# Reshaping a nanobody interface on thymidylate kinase

The surface covered by this nanobody was a patch of helices and connecting loops on thymidylate kinase from Acetobacteraceae, where hydrophobic side chains lay among charged ones. All three binding loops, CDR1 to CDR3, met it, along with part of the framework.

Target sequence: MCGEHVGGKCAVSTRHGVFITLEGGEGVGKSTAALRLTALLREAGHEVVATREPGGTPGAEAIRALLLNADTELTAMAQTMLHFAARADHVARVIRPALARGAVVICDRYSDSTMAYQAYGMGVEIGAVAALTRLIGLTPDITFMLEVPEFVSKLRLNLRGEASDRYERMDAEVMARIAQGFRAIAAAEPARCVVLDGTAPPAEVAARMRGIIQARTGR

Starting nanobody: QVKLQESGGGLVQPGESLTLSCAVSVRYLDSYVLGWYRQAPGKQREMVASILTNDKAYYLDSVKGRFTVSRDNTKNTVKLQMNSLKPEDTAIYYCNANRLNVLGGYSYWGQGTQVTVSS

Modelled complex:
């Protein structure tokens, strides 16, 4: 506990920040939950850096634009490497400096998204993604994985009809594999990962995340 | 625009084989997760086979050991070899291609080809 009454230097070292990631497939409410959680933490007096991947720096945003360009067809491995290039820049320029000054970082998608989408969804080798994750060298303190039941995803797809489903929507089986990827990651790392119900009201989801952060980190 | 064209359907006897083929109008097929789906009258469309960019394949339980999906990235084709056909395999078969990234993706479908296995 640092007393701010001490001039020039704190008698206790500056507290290290907390790195939090939000993960989940499409339509699970991550961005709304992130916004509300950010507000709750700021109301409690914390500095919060809210960010997202791919992106968060001018360089990472340029890589994001390349990944989204429909005219640029990339192999799954090339996409993976670009995600990690964007991540390396983002970690170095935004995330680590924020953590060093004691901020809470809330990042919408991180390495678990690359594992779920590129490995489980597309077939990139899990070992390759794991190796790239190790090269980044920064692991979240807490990862919230928002889930929706499979029937919710199926209902949305079934109600839209065939003509409206021809493109611009991800196939239900691909979505299921990505969801399985997130579940497998959470099962393998239960100390880091917390699975939350993405169908719950956003205020309730944010309050649960807030409570878990306080219990685990004192923030 | 990505276009998919299925061929190879038809009428066959139980126990016979068919090969379905799908031509996919893309520059690089190896960027796509590909699959075959089917829809019988009065039933929901179901995945029959899916093949990932590393050629790992997934199959509907009822067709495992009888059906094989494969891809040719130089000819931009995906095939479904259907052996030991049964009357319950009668359906319209659709080719499917998915291009995805962490921000979403696109799914493209063919018009379908009829497979009928006489009873």
């Amino acid at each position: 506990m640092c007393g701010e009454h001490v001039g020039g230097k704190c008698a206790v070292s500056t507290r290290h920040g907390v790195f939090i990631t939000l993960e989940g497939g499409e339509g699970v409410g991550k961005s709304t939950a992130a916004l509300r959680l950010t507000a709750l933490l700021r109301e409690a007096g914390h500095e919060v850096v809210a960010t997202r991947e791919p992106g968060g720096t001018p360089g990472a945003e340029a890589i994001r634009a390349l990944l989204l360009n429909a005219d640029t067809e990339l192999t799954a491995m090339a996409q993976t490497m670009l995600h990690f290039a964007a991540r390396a820049d983002h970690v170095a320029r935004v995330i680590r400096p924020a953590l060093a000054r004691g901020a809470v970082v809330i990042c919408d998608r991180y390495s678990d998204s690359t594992m779920a989408y590129q490995a489980y969804g597309m077939g990139v080798e899990i070992g390759a993604v794991a190796a790239l994750t190790r090269l980044i060298g920064l692991t979240p303190d807490i990862t919230f994985m928002l889930e929706v039941p499979e029937f919710v995803s199926k209902l949305r797809l079934n109600l839209r009809g065939e003509a409206s489903d021809r493109y611009e929507r991800m196939d239900a089986e691909v979505m299921a594999r990505i969801a399985q990827g997130f579940r497998a990651i959470a099962a393998a790392e239960p100390a880091r990962c917390v699975v939350l119900d993405g169908t719950a009201p956003p205020a309730e989801v944010a309050a649960r995340m807030r409570g878990i952060i306080q219990a685990r980190t004192g923030r | 625009q990505v276009k998919l064209q299925e061929s190879g359907g038809g009428l066959v006897q139980p126990g016979e084989s068919l090969t379905l083929s799908c031509a996919v109008s893309v520059r690089y097929l190896d960027s796509y997760v590909l699959g075959w789906y089917r829809q019988a009258p009065g039933k929901q469309r179901e995945m029959v086979a899916s093949i990932l960019t590393n050629d790992k394949a997934y199959y509907l339980d009822s067709v495992k050991g009888r059906f094989t999906v494969s891809r040719d990235n130089t000819k931009n084709t995906v095939k479904l070899q259907m052996n030991s056909l049964k009357p319950e395999d009668t359906a319209i078969y659709y080719c499917n291609a998915n291009r995805l990234n962490v921000l979403g993706g696109y799914s493209y479908w063919g018009q379908g080809t009829q497979v009928t296995v006489s009873s």

No binding was measured; every structure and effect described here was a computed prediction. Each mutant was built on, and compared with, the best design so far, called the reference. Changes were always in the binder, and numbering ran sequentially along each chain, without an antibody scheme.

## CDR3 and the neighboring CDR2

The first mutant was Asn96→Leu/Val102→Asp. Asn96 had only grazed target Asp171, while Val102 had nestled among target Pro54, His83, Arg109, Ser113 and Tyr117. The predicted effect on binding was strongly unfavorable, and no reliable complex emerged. Burying a carboxylate in valine's place was probably costly even with an arginine nearby, though the two changes were not separated.

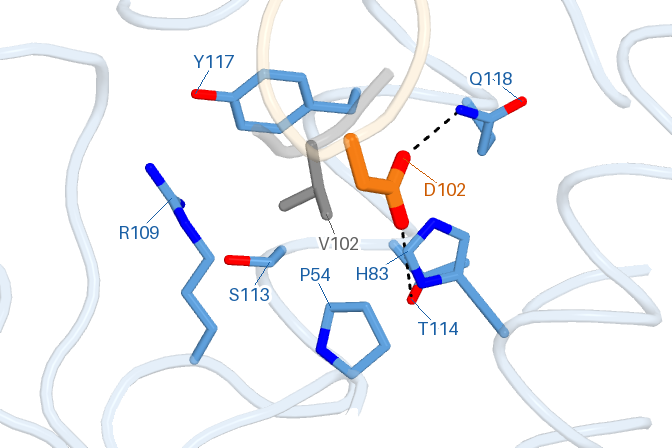
Val102→Asp near target Pro54, Arg109 and Tyr117, with the old side chain gray, the new one orange and target residues blue. Here and below, any dashes link polar atoms that lie close in one sampled model; only those that persist from model to model count as bonds in the text.

In Thr53→Val/Tyr106→Phe, the threonine had touched target Ala76 and hydrogen-bonded to the Met122 backbone, and the tyrosine had brushed target Tyr167 and Glu168. Predicted binding improved, making this the reference. Val53 kept the backbone-to-backbone bond with target Met122 and added Gly123, while Phe106 met target Ala70. Each change removed a hydroxyl, and better nonpolar packing may have outweighed a lost bond between binder Ser50 and target Arg177.

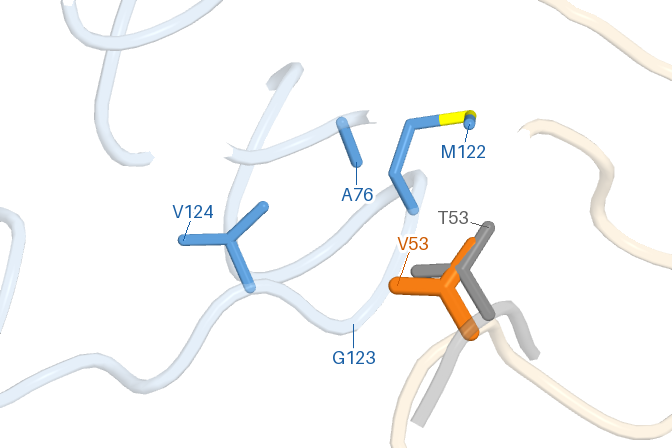
Thr53→Val beside target Ala76, Met122, Gly123 and Val124.

Next, Tyr32→Gln/Arg99→Ala/Leu100→Met/Tyr108→Pro was examined. Tyr32 had hydrogen-bonded to target Glu73, and Arg99 to the target's Ala70 backbone. Leu100 had occupied a hydrophobic pocket of target Tyr117, Met122, Met170 and Val174; Tyr108 had no lasting partner. Modelled binding was greatly diminished, with no dependable pose. Lost hydrogen bonds or a proline-distorted loop could have been responsible.

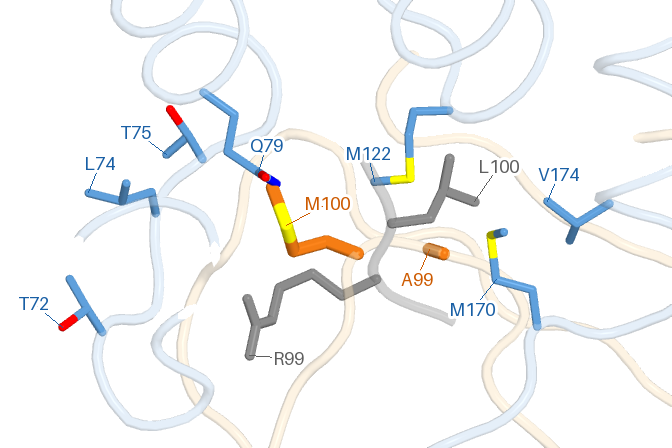
Leu100→Met/Arg99→Ala overlaid on the reference pose, near target Thr72, Gln79, Met122 and Met170.

Val26→Tyr/Tyr28→Asn/Leu100→Asn/Asn101→Ser replaced two CDR1 residues beside target Glu73, the pocket leucine, and an asparagine bonded to target Gln79 and the Leu67 backbone. With these in place, computed binding was much weaker than for the reference, and the nanobody could not be placed with confidence. A polar amide in the hydrophobic pocket was one plausible cause.

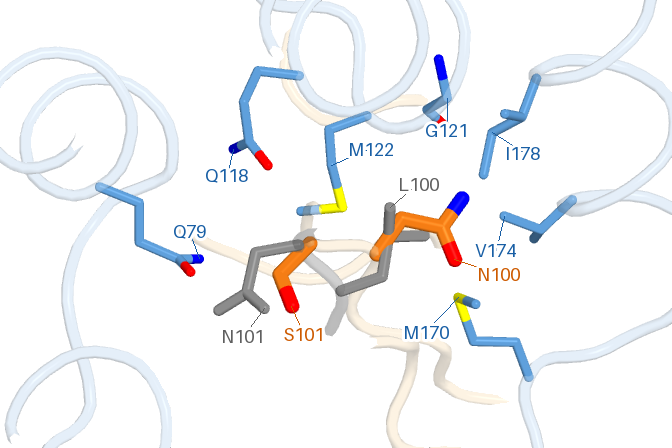
Leu100→Asn/Asn101→Ser overlaid on the reference pose, near target Gln79, Met122 and Val174.

Gly104→Asp/Tyr108→Ala altered a glycine that had skimmed target Met170 and a tyrosine without steady contacts. Predicted binding afterward was far worse than that of the reference. Asp104 hardly reached target Leu68 and Arg169, and although Ala108 met target Tyr167, binder Tyr32 and Asn101 lost their bonds to target Glu73 and Gln79. The added charge may have unsettled the loop.

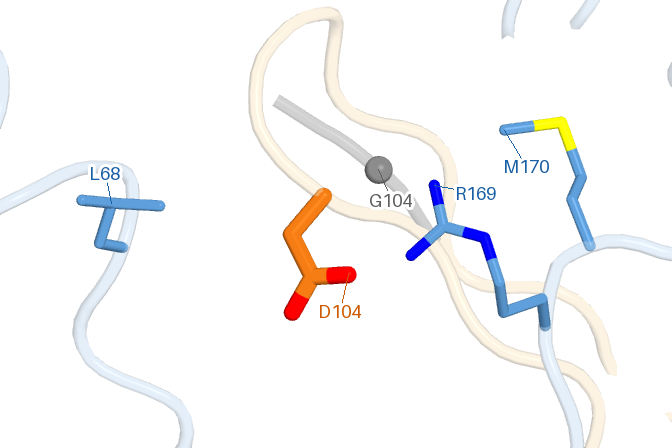
Gly104→Asp beside target Leu68, Arg169 and Met170.

## The pocket around target Met122 and its rim

Leu100→Phe/Gly104→Ala changed the pocket leucine and the same glycine near target Met170. The predicted effect was favorable for binding, and both changes were carried forward. Phe100 kept leucine's partners, reached target Gly121 and Ile178, and bonded through its backbone to target Gln79. Ala104 merely brushed target Leu68. The larger ring probably filled the pocket more fully, although alanine might also have steadied the loop.

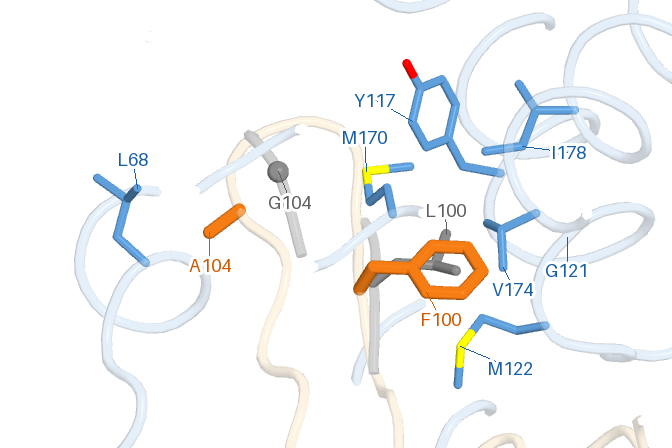
Leu100→Phe/Gly104→Ala among target Leu68, Tyr117, Met122 and Ile178.

In Leu52→Met/Asn101→Leu, the leucine had rested on target Met122, Gly123 and Arg177, and the asparagine had bonded to target Leu67 and Gln79. Modelled binding worsened sharply. Met52 kept the same partners, whereas Leu101 made only glancing contacts. This pointed to the missing amide, since a leucine side chain cannot form hydrogen bonds.

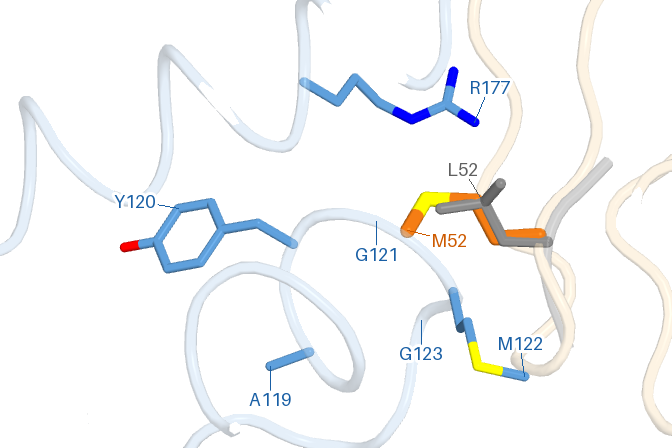
Leu52→Met beside target Met122, Gly123 and Arg177.

The next mutant examined was Ser50→Gln/Phe100→Trp/Asn101→His/Leu103→Trp. Ser50 had lain near target Arg177, Phe100 in the pocket, Asn101 against target Leu67 and Gln79, and Leu103 on target Pro54, Arg64 and Leu68. Predicted binding was greatly diminished. Gln50 bonded to target Arg177, but the pose shifted, and Trp103 took over target Arg109 and Ser113 from binder Val102. The combined bulk seemed more than the original arrangement could hold.

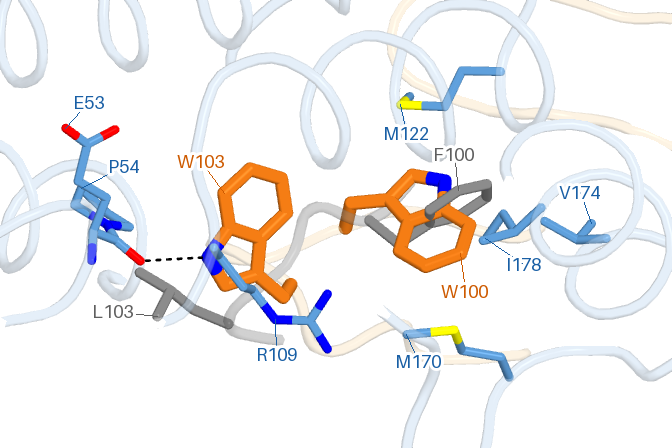
Phe100→Trp/Leu103→Trp among target Pro54, Arg109, Met122 and Met170.

Leu52→Pro/Phe100→Tyr changed two residues that had both leaned on target Met122. With this pair in place, computed binding was much weaker than for the reference. Pro52 scarcely reached the leucine's partners, and Tyr100 retained only target Met122 and Val174. Proline may have distorted CDR2, and the tyrosine hydroxyl may have suited the pocket poorly.

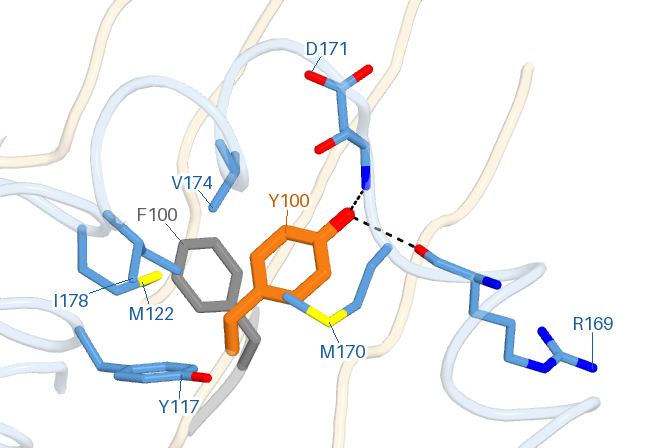
Phe100→Tyr near target Tyr117, Met122, Met170 and Val174.

Arg99→Lys/Asn101→Phe replaced side chains that had bonded to the target backbone at Ala70 and Leu67, respectively. Binding afterward was predicted to be far worse than that of the reference. Lys99 bonded to the target's Thr72 backbone instead, while Phe101 lay against target Leu67, Leu68 and His83 without hydrogen bonds. As with leucine at 101, a nonpolar group apparently could not stand in for the amide.

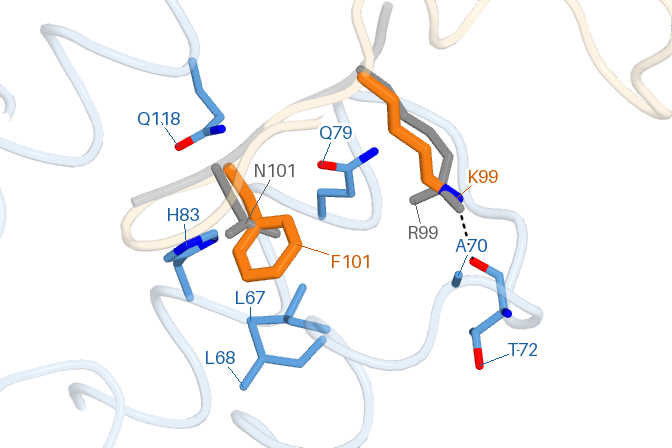
Asn101→Phe/Arg99→Lys near target Leu67, Ala70, Thr72 and His83.

In Val26→Thr/Leu103→Tyr, the valine had grazed target Glu73 and the leucine had covered target Pro54, Arg64 and Leu68. The modelled effect was unfavorable for binding. Yet Thr26 gained a hydrogen bond to target Glu73, and Tyr103 kept leucine's partners while bonding to the target backbone at Glu53 and Pro54. The contacts did not explain the decline.

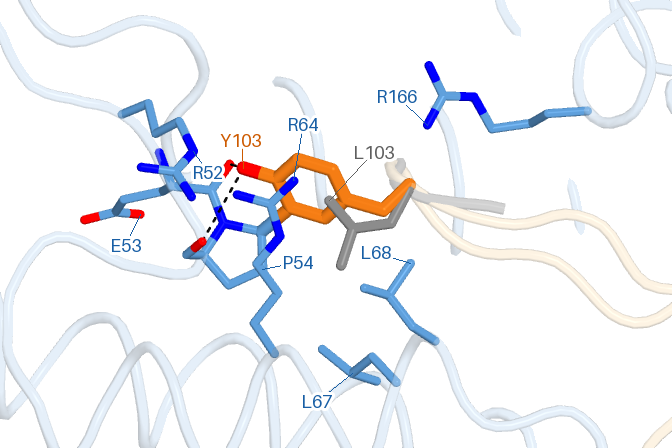
Leu103→Tyr beside target Glu53, Pro54, Arg64 and Leu68.

Ser31→Val/Tyr58→Leu/Phe100→Ser/Phe106→Asp spanned all three loops. Ser31 had bonded to the target's Leu74 backbone, Tyr58 had touched target Arg177, Phe100 had filled the pocket, and Phe106 had covered target Leu68, Asn69 and Ala70. Predicted binding worsened severely, leaving no trustworthy pose. Removing three aromatic rings probably sacrificed too much packing.

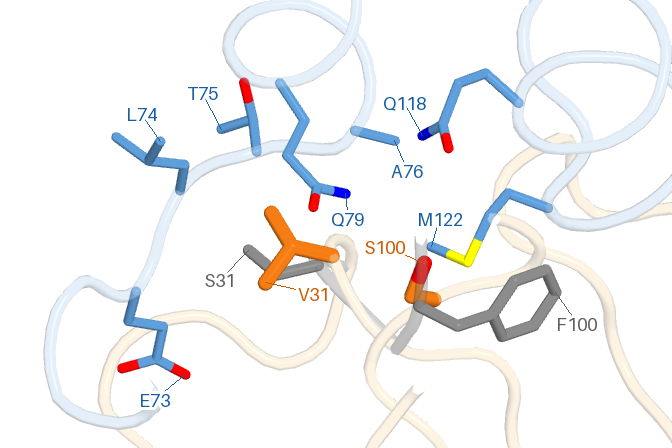
Phe100→Ser/Ser31→Val overlaid on the reference pose, near target Leu74, Gln79 and Met122.

Leu52→Glu/Arg99→Tyr was then examined. Leu52 had contacted target Met122, Gly123 and Arg177, and Arg99 had held the target's Ala70 backbone. Computed binding was heavily diminished, and the complex was left uncertain. Glutamate brought charge to a partly nonpolar site, perhaps at a cost that target Arg177 could not repay, while tyrosine probably could not reproduce arginine's backbone bonding.

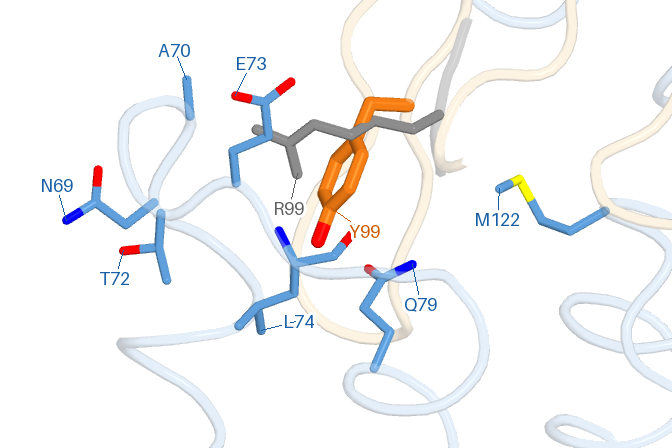
Arg99→Tyr overlaid on the reference pose, near target Asn69, Ala70 and Thr72.

Phe100→Asp/Leu103→Ile exchanged the pocket ring and the leucine lying on target Pro54, Arg64 and Leu68. With both in place, predicted binding was far weaker than for the reference, and no convincing pose was found. A charge among hydrophobic side chains seemed a likelier cause than the modest switch to isoleucine.

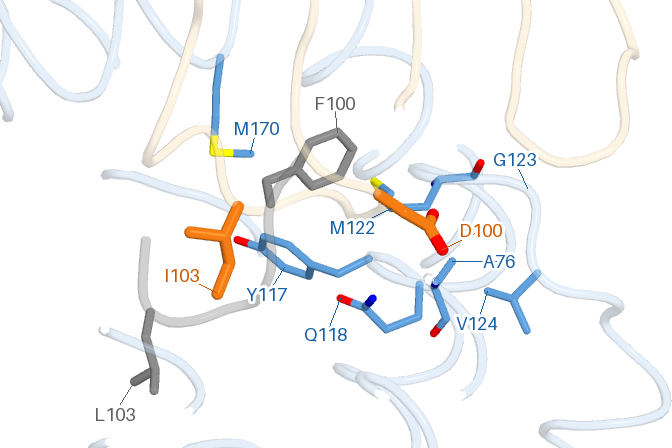
Phe100→Asp/Leu103→Ile overlaid on the reference pose, near target Tyr117, Met122 and Met170.

## CDR1 alongside CDR3

In Ser31→Gly/Asn98→Leu/Val102→Pro/Gly105→Ala, Ser31 had bonded to target Leu74, Asn98 had skirted the pocket, Val102 had touched target Arg109, Ser113 and Tyr117, and Gly105 had no steady partner. Modelled binding afterward was better than that of the reference, and all four changes were kept.

Leu98 and Ala105 both settled against target Met170, with Ala105 also bonding through its backbone to target Arg169. Pro102 retained target Arg109 and Tyr117. In CDR1, positions 31 and 32 lost their hydrogen bonds, but binder Arg27 and Tyr28 gained packing along target Glu73 to Thr75. Added nonpolar contact and a stiffer CDR3 may have helped, though no single change could be credited.

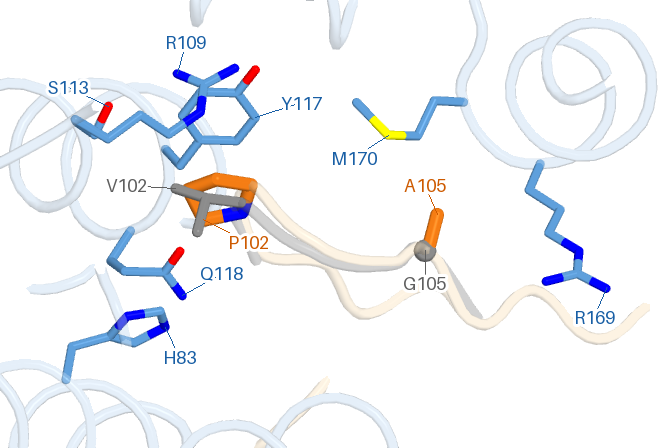
Val102→Pro/Gly105→Ala among target Arg109, Tyr117, Arg169 and Met170.

Gly31→Val/Phe100→Tyr altered the pocket ring and a glycine lying loosely by target Leu74 and Thr75. The predicted effect on binding was unfavorable. Val31 pressed on both those residues, but binder Arg27 and Tyr28 let go of target Glu73. Tyr100 bonded to the target backbone at Gly121 and Met122 while losing Met170. Either loss might have outweighed the new bonds.

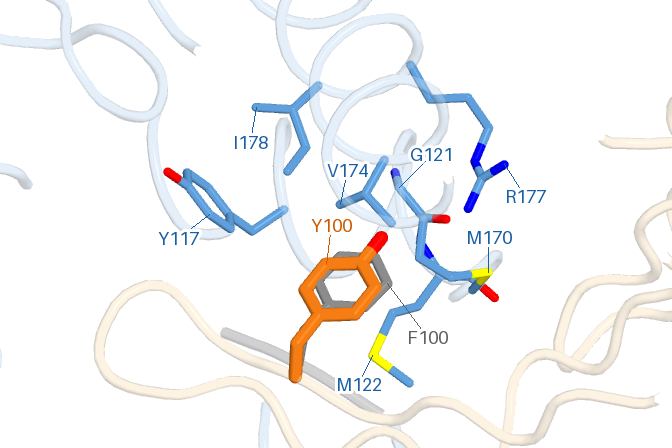
Phe100→Tyr among target Tyr117, Gly121, Met122 and Met170.

Gly31→Ala/Phe100→Met changed the same glycine near target Thr75 and the same pocket ring. Predicted binding held about level, and the reference stayed. Ala31 touched target Thr75, Met100 kept target Gly121, Met122, Val174 and Ile178, and binder Tyr32 regained target Glu73. A flexible hydrophobic chain thus appeared acceptable in the pocket, suggesting that the earlier mutant containing Met100 had suffered from its other changes.

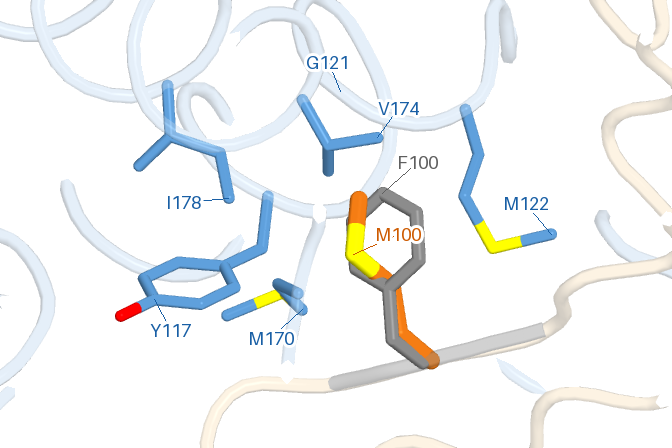
Phe100→Met among target Gly121, Met122, Val174 and Ile178.

Val26→Leu/Asp30→Ser/Ser50→Asp/Arg99→Thr was examined next. Val26 and Ser50 had brushed target Glu73 and Arg177, respectively, Asp30 had touched target Thr75, and Arg99 had bonded to the target backbone at Asn69, Ala70 and Thr72. Computed binding was diminished. Asp50 formed a salt bridge with target Arg177, but Thr99 made none of arginine's bonds, and binder Tyr37 lost its bond to target Asp171. Threonine was probably too short to reach that backbone.

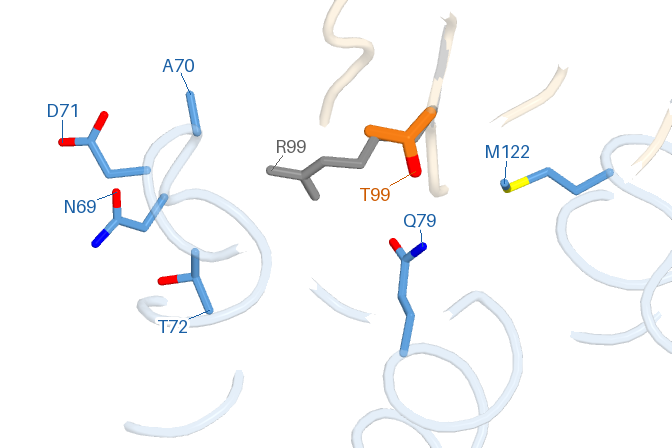
Arg99→Thr near target Asn69, Ala70, Thr72 and Gln79.

## The whole interface

The best design carried Ser31→Gly/Thr53→Val/Asn98→Leu/Leu100→Phe/Val102→Pro/Gly104→Ala/Gly105→Ala/Tyr106→Phe. It was predicted to bind far better than the starting nanobody, with a confidently modelled interface.

Final nanobody: QVKLQESGGGLVQPGESLTLSCAVSVRYLDGYVLGWYRQAPGKQREMVASILVNDKAYYLDSVKGRFTVSRDNTKNTVKLQMNSLKPEDTAIYYCNALRFNPLAAFSYWGQGTQVTVSS

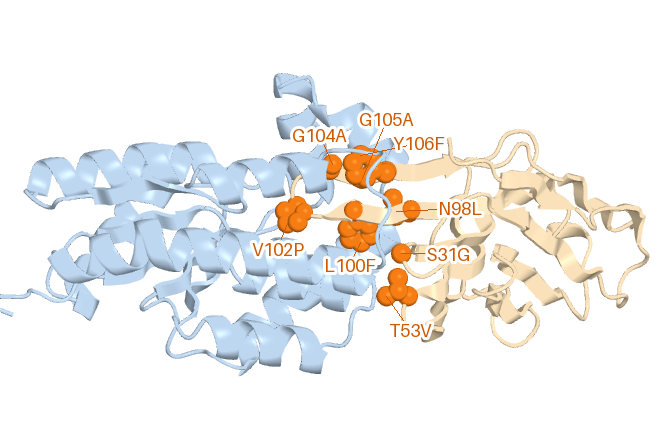
The whole final complex, with the target pale blue, the binder pale orange and side chains differing from the start as orange spheres.

Because changes always came in groups, the preferences at each position remained inferences. The predictions favored a large hydrophobic side chain at binder position 100, phenylalanine or possibly methionine, in the target pocket around Met122 and Val174. Nonpolar binder residues surrounded it: Leu52 and Val53 on target Met122, and Leu98 and Ala105 on target Met170. They also favored compact, uncharged residues at 102 and 104, leucine at 103 and phenylalanine at 106.

At the rim, the predictions favored binder Arg99 and Asn101, whose side chains hydrogen-bonded to the target backbone between Leu67 and Thr72, with CDR1 lying along target Glu73 to Thr75. They disfavored mutants that replaced either anchor, put acidic residues at 52, 100, 102, 104 or 106, placed tyrosine or small polar residues at 100, or enlarged 103 to an aromatic ring. A new hydrogen bond or salt bridge was not enough in itself: the favored designs added nonpolar contact while keeping both anchors.